# Recognizing a helical surface on a Flavobacterium plasmid stabilization protein

A protein surface that mixes aromatic, aliphatic and charged side chains poses a double problem: a partner must cover the nonpolar groups while compensating the polar ones for any water they lose. The mostly helical site considered here, on a plasmid stabilization protein from Flavobacterium, presents this problem to a 90-residue minibinder.

Target sequence: MRYNFYFSPLAEKKLIQLLNYLIEEWSVKVKDNFKQILDEKLDQVSLYPYSCIKSTDFFNLYLCIVTKQTSFLYRIKNDEIEVVTVFDNRSSFKSITKEIRKYYGRI

Starting binder: MSLKEAKELLKKPEKMSPEQLKDFASKLKKVAKKSNVSKSAKKKIYKLINLLKAGKEENYEEIQDIIAQLVLGGYKDIFKKALEAFAKSQ

Folding the sequences together gives this model.
């Protein structure tokens, strides 16, 4: 059974910023390759939502590594997957938490 | 040439002369030799170097694909350093 997914407003903002950055800094080809990898990971998570690493730092969140530089956090809610945020792997836990609280309040 | 101009050229290898392609390949080889790279990444980098040296239009899409794989695979700093050296030589 395949879970439906959607992006939170924070995750959409972060993804749009990342895609624009990849185009400007590198190329449309780099952005397209990233998007293909992301889509493959989302499809995998949709089929096996509990197979990714459960976060020890965020209650009920899962971590999916997309590339060496980028990951996303998601949660499973009402038989759906919510992509909570997309972040640079060099980001600190504090920084990620601050962004989540800014957009969600509590998570 | 500026680093920004060098990055724009690399996006469109068809606009680079055979001499420019060979020069970039040389800079990339020097930077890669000084860098800690995995076996898999090393194989891709040397394939890319050979394609750049050949300078054949039929290889330009493959050149861009290998660059994208390496950038997303964590080797963007190697390209930045090679581009800086290339830009200075132009």

All structures and binding effects described here are computed, and confirming them would take experiments. Each mutant is compared with the parent, meaning the best design so far, and mutations always refer to the binder.

## D65K

Replacing aspartate with lysine in binder helix 4 is computed to be unfavorable. D65 lies against target K29 in the parent, whereas the mutant cannot be placed reliably on the target. The charge reversal probably sets two positive groups against each other.

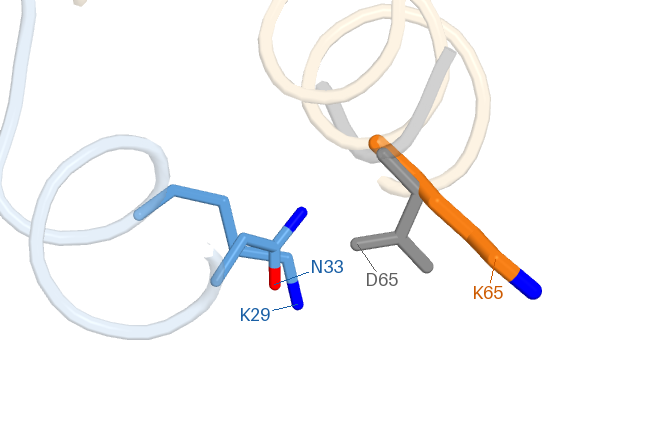
D65K near target K29 and N33, with the old side chain in gray, the new one in orange and target residues in blue. Each close-up shows one of several predicted models, with close polar atoms joined by dashes; a bond that most other predictions lack is treated as absent in the text.

## L72E

Computed binding goes down with L72E, also in helix 4. The leucine nestles against target V30, N33 and F34, and with glutamate no dependable binding mode emerges. Burying a carboxylate on this largely nonpolar patch is likely to be costly.

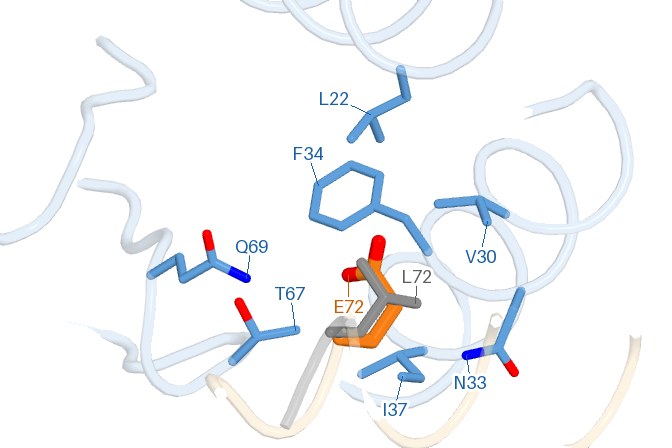
L72E among target residues including V30, N33 and F34.

## D65E/K76P

The double mutant D65E/K76P is superior by the score and becomes the parent. One methylene longer than aspartate, E65 still rests on target K29 but adds a salt bridge to it and a hydrogen bond to target N33. In helix 5, P76 keeps the contact with target W26 while removing a positive charge near target R90. Either change, or both, could account for the gain.

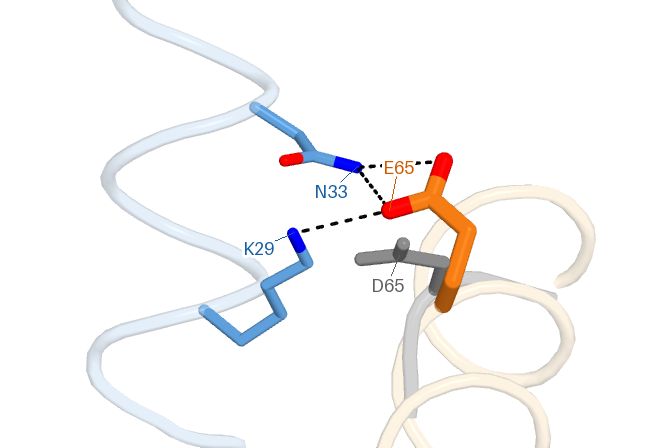
D65E beside target K29 and N33.

## S2N/P76K

Combining the loop mutation S2N with the reversion P76K is predicted to diminish binding. Neither residue at position 2 has a lasting contact with the target. K76 touches target W26, as proline does, but again sits near target R90. Repulsion there is the likelier cause, although an effect of S2N is not excluded.

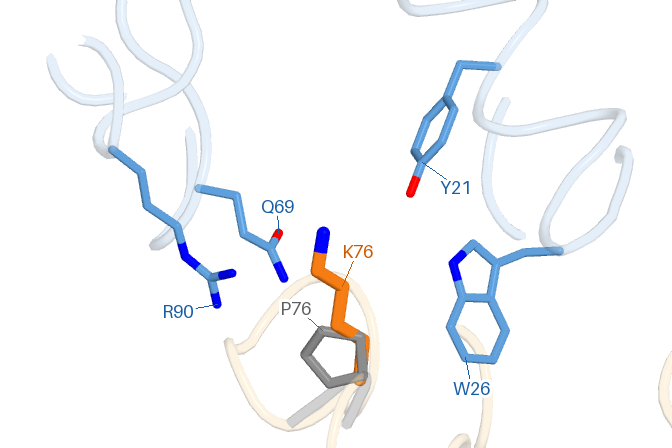
P76K with target Y21, W26, Q69 and R90.

## F79N

F79N, in helix 5, is computed to be strongly unfavorable. The parent's phenylalanine leans on target W26, and the mutant has no convincing docked arrangement. A small polar amide is presumably a poor substitute for a broad nonpolar face against the indole ring.

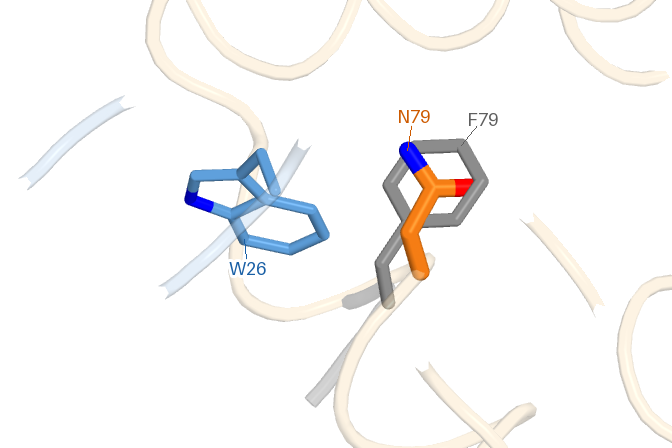
F79N next to target W26.

## K7I

In helix 1, the mutation K7I is inferior by the score. Lysine forms a salt bridge with target E25, while isoleucine only grazes target E25 and W26. The mutant appears to surrender an ion pair for very little packing.

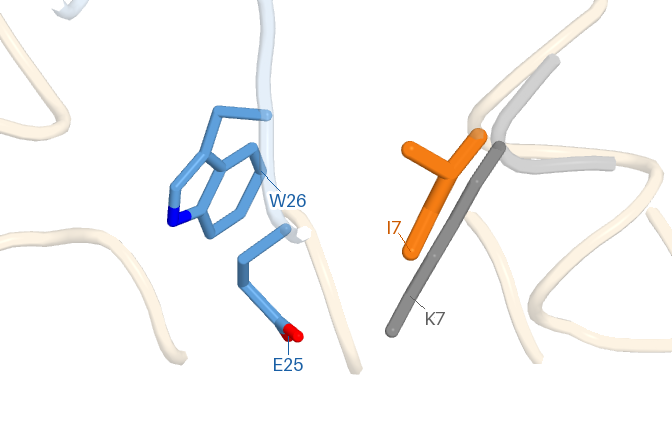
K7I near target E25 and W26.

## E65R/G74Y

Computed binding goes down sharply with E65R/G74Y, and the model no longer settles on a trustworthy complex. Arginine removes the carboxylate that engages target K29 and N33 and may repel that lysine. Tyrosine adds bulk in a binder loop where glycine just brushes target K68 and Q69. The two effects cannot be separated.

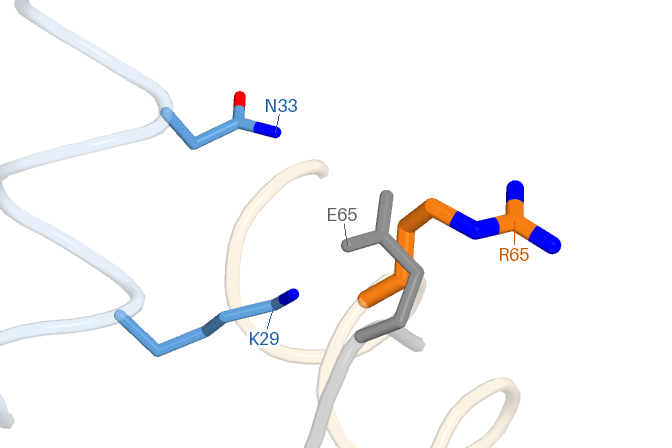
E65R with target K29 and N33.

## K11W/L72F

With aromatic rings introduced in helices 1 and 4, K11W/L72F is far inferior by the score. In the parent, K11 hydrogen-bonds to the backbone of target I23 and lies along target W26 and S27, while L72 fits against target V30, N33 and F34. The mutant's placement is uncertain, so a lost hydrogen bond and crowding by the rings are only candidate explanations.

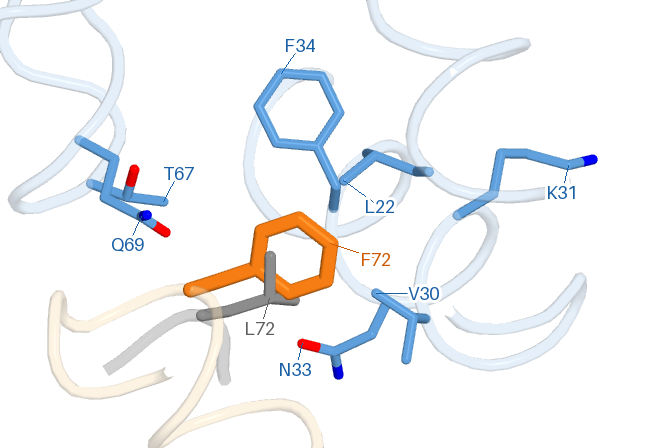
L72F among target residues including V30, N33 and F34.

## K7H/K80V

Together, K7H in helix 1 and K80V in helix 5 are predicted to diminish binding. H7 trades the salt bridge with target E25 for a hydrogen bond to its backbone and contact with target W26. V80 also sits against W26, which K80 only skims. The added packing seems not to repay the lost ion pair, though neither mutation is tested alone.

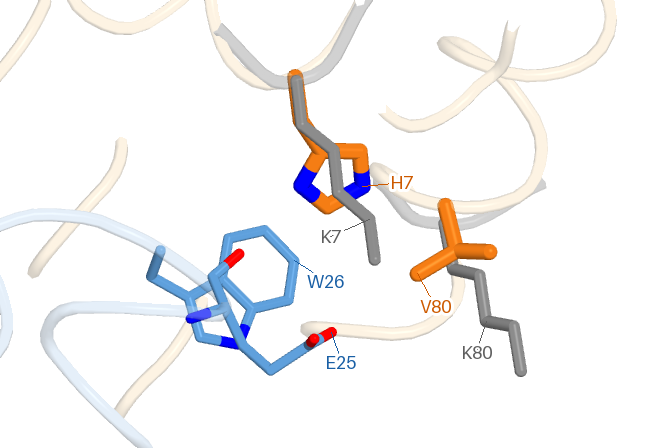
K7H and K80V around target E25 and W26.

## E65H

Histidine in place of E65 is computed to be unfavorable. The salt bridge to target K29 and the hydrogen bond to target N33 give way to a faint contact with N33. This single mutation supports a contribution from the glutamate itself, whose negative charge histidine cannot supply.

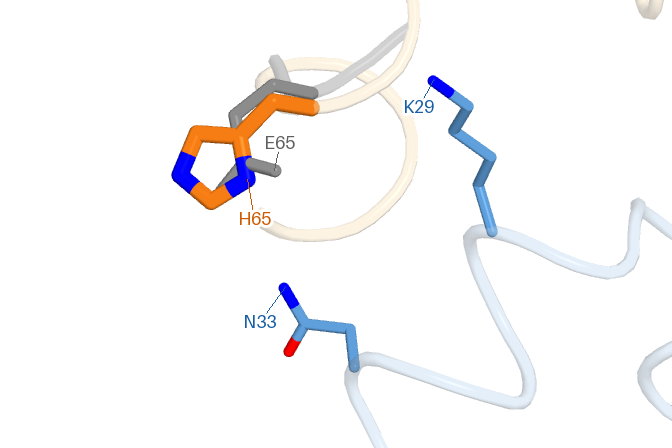
E65H near target K29 and N33.

## K80R

The conservative mutation K80R is predicted to boost binding and is carried forward. Whereas lysine scarcely reaches target W26, arginine lies against it, forms a salt bridge with target E25 and hydrogen-bonds to target Y21. Charge is unchanged, so the gain probably reflects geometry: the flat guanidinium group reaches farther and donates hydrogen bonds in several directions.

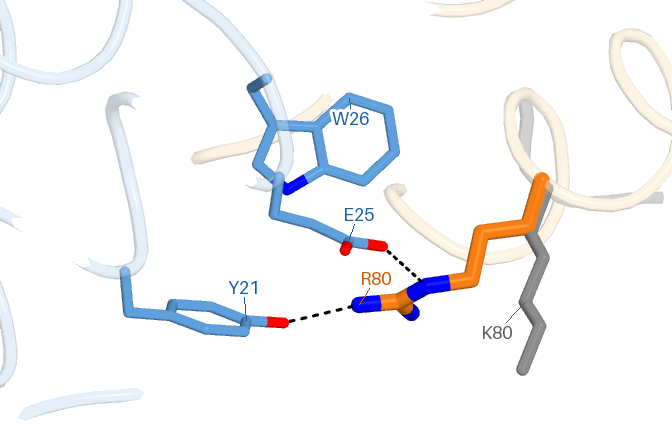
K80R with target Y21, E25 and W26.

## E65F

When E65 becomes phenylalanine, computed binding goes down steeply. The ring makes only glancing contact with target N33, and the polar bonds to target K29 and N33 are gone. Hydrophobic bulk apparently cannot replace a carboxylate on this part of the site.

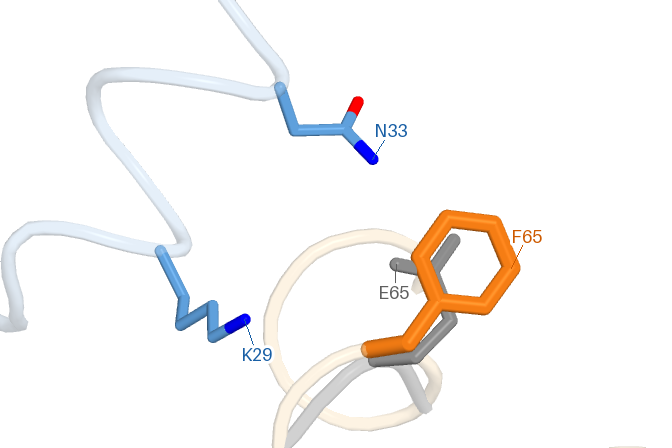
E65F beside target K29 and N33.

## L72K/R80W

The pair L72K/R80W is computed to be highly unfavorable and yields no reliable bound structure. Lysine would bring a charge to the patch around target V30 and F34, recalling L72E. Tryptophan cannot reproduce the salt bridge between R80 and target E25. Both may contribute to the loss.

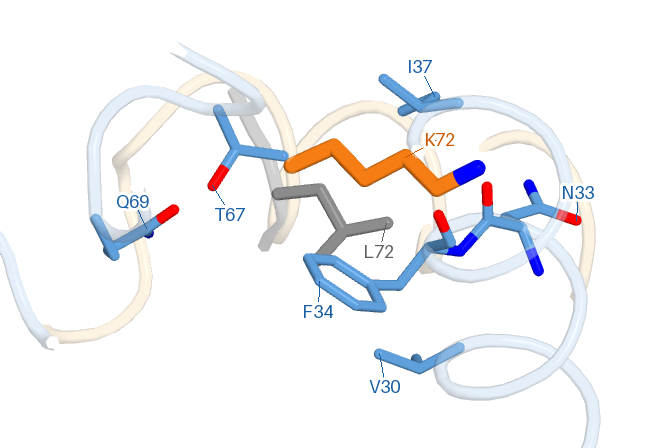
L72K laid onto the parent's pose, near target residues including V30, N33 and F34.

## Q64E

Computed binding goes up with Q64E in helix 4, making this mutant the parent. Glutamine and glutamate both touch target K29 only lightly, so the contacts do not explain the gain. Longer-range attraction between the new negative charge and that lysine is one possibility.

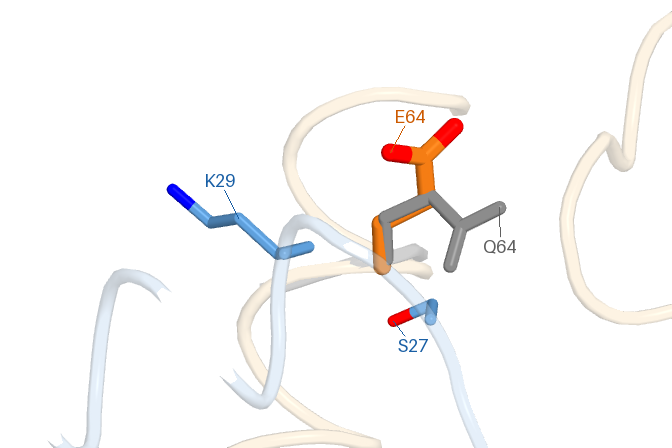
Q64E near target S27 and K29.

## E65D/A68R

Changing two helix 4 residues in E65D/A68R is predicted to diminish binding greatly, and the binder's position becomes uncertain. The parent's A68 is tucked against target K29, V30 and N33, where arginine could bring both crowding and repulsion. Shortening E65 may also forfeit its polar bonds to target K29 and N33. Since the starting design docks with D65, A68R is the stronger suspect, but it is not tested alone.

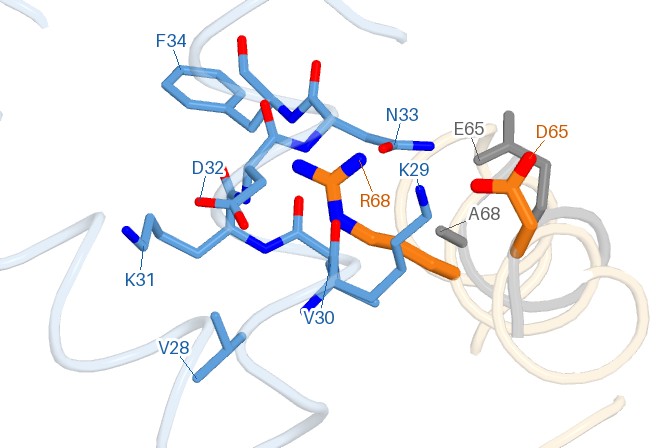
A68R and E65D laid onto the parent's pose, along target residues V28 to F34.

## K11Y

By the score, K11Y in helix 1 is markedly inferior. Tyrosine preserves the contacts with target W26 and S27 but loses the hydrogen bonds that this parent's lysine makes to the backbone of target I23 and E24. The result suggests that lysine's ammonium group, a good partner for backbone carbonyls, supplies something that packing does not.

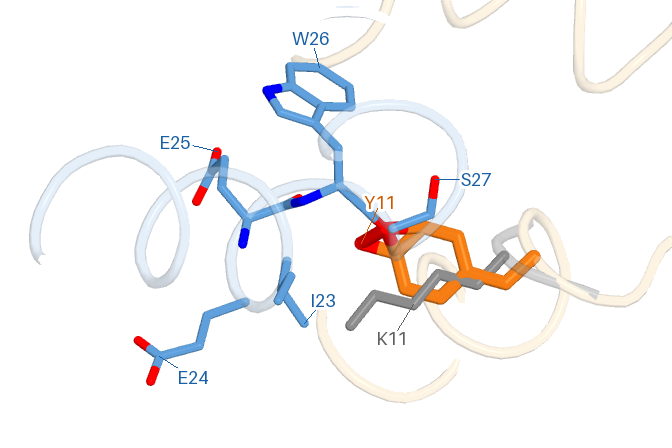
K11Y alongside target residues I23 to S27.

## N50S

N50S, in helix 3, leaves computed binding essentially unchanged, and the parent is retained. Neither side chain engages the target persistently, which fits a neutral result.

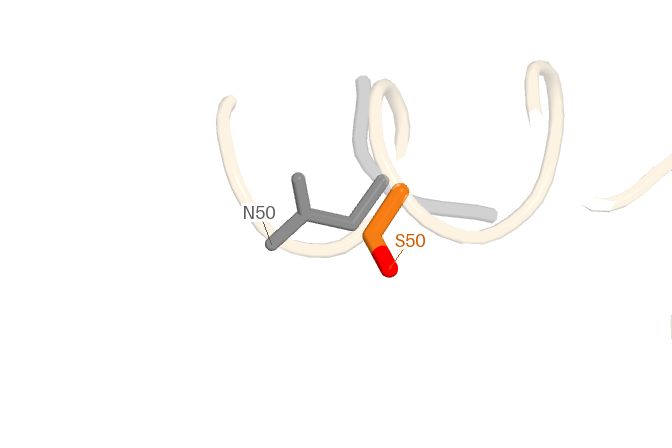
N50S, with no target residue close enough to be drawn.

## L21K/V37L

The mutant carrying L21K in helix 2 and V37L in a loop is comparable to the parent by the score and is not adopted. Both positions lack steady target contacts before and after mutation. The result says little about their role in the binder's own fold.

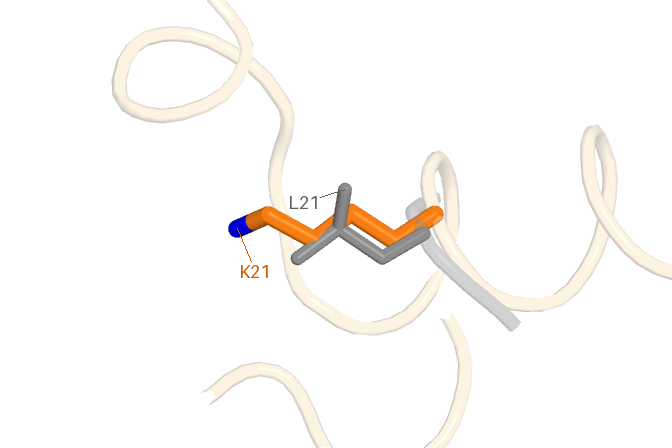
L21K, with no target residue near enough to appear.

## P76S

Serine at position 76 of helix 5 is computed to be unfavorable, so proline stays. Both residues contact target W26, leaving no obvious lost interaction. Because serine is also uncharged, avoiding repulsion from target R90 cannot be proline's whole advantage. Its rigid, nonpolar ring may suit the local backbone or the target's indole better than either serine or lysine.

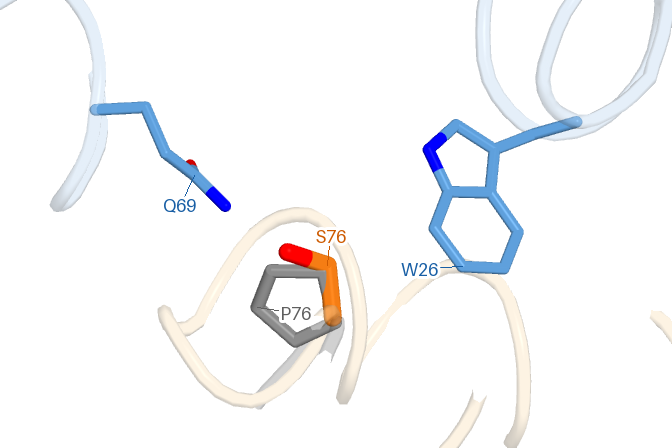
P76S near target W26 and Q69.

## Q64E/D65E/K76P/K80R

The best design overall carries Q64E/D65E/K76P/K80R. It is far superior to the starting binder by the score, and its interface is predicted with confidence.

Final binder: MSLKEAKELLKKPEKMSPEQLKDFASKLKKVAKKSNVSKSAKKKIYKLINLLKAGKEENYEEIEEIIAQLVLGGYPDIFRKALEAFAKSQ

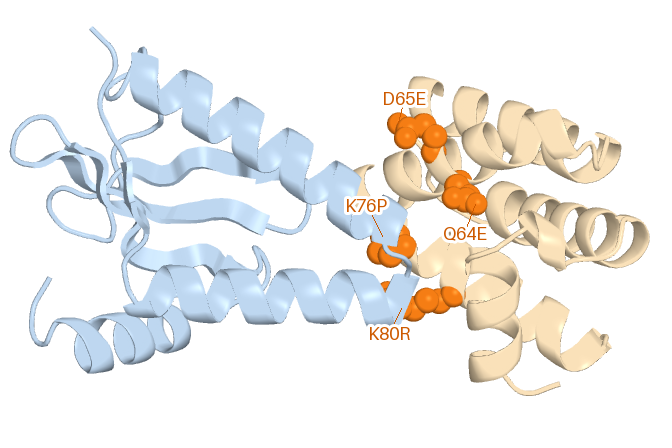
The final complex, with the target in pale blue, the binder in pale orange and the side chains of Q64E/D65E/K76P/K80R as orange spheres.

## What the target asks of a binder

The predictions favor a binder that surrounds target W26 with nonpolar surface, supplied by an aromatic F79, the ring of P76, V71 and the long side chains of K11 and R80. Binder V71, which is never varied, also makes a backbone hydrogen bond to target Q69. Nearby, the patch around target V30 appears to suit leucine at position 72 and a small residue such as alanine at 68.

Around this core, the models favor polar groups matched in both charge and reach. Lysine at binder position 7 and arginine at 80 pair with target E25, the arginine also reaching target Y21, while lysine at 11 bonds to the backbone of target I23 and E24. Glutamate at 65 engages target K29 and N33, and another at 64 helps for less certain reasons.

The changes to avoid, on these predictions, are charge at binder position 72, a positive or aromatic residue at 65, a small polar residue at 76 or 79, and exchanging the polar bonds of K7 or K11 for packing alone. Bulk at 68, 72 or 74 is also suspect, although that evidence comes only from double mutants.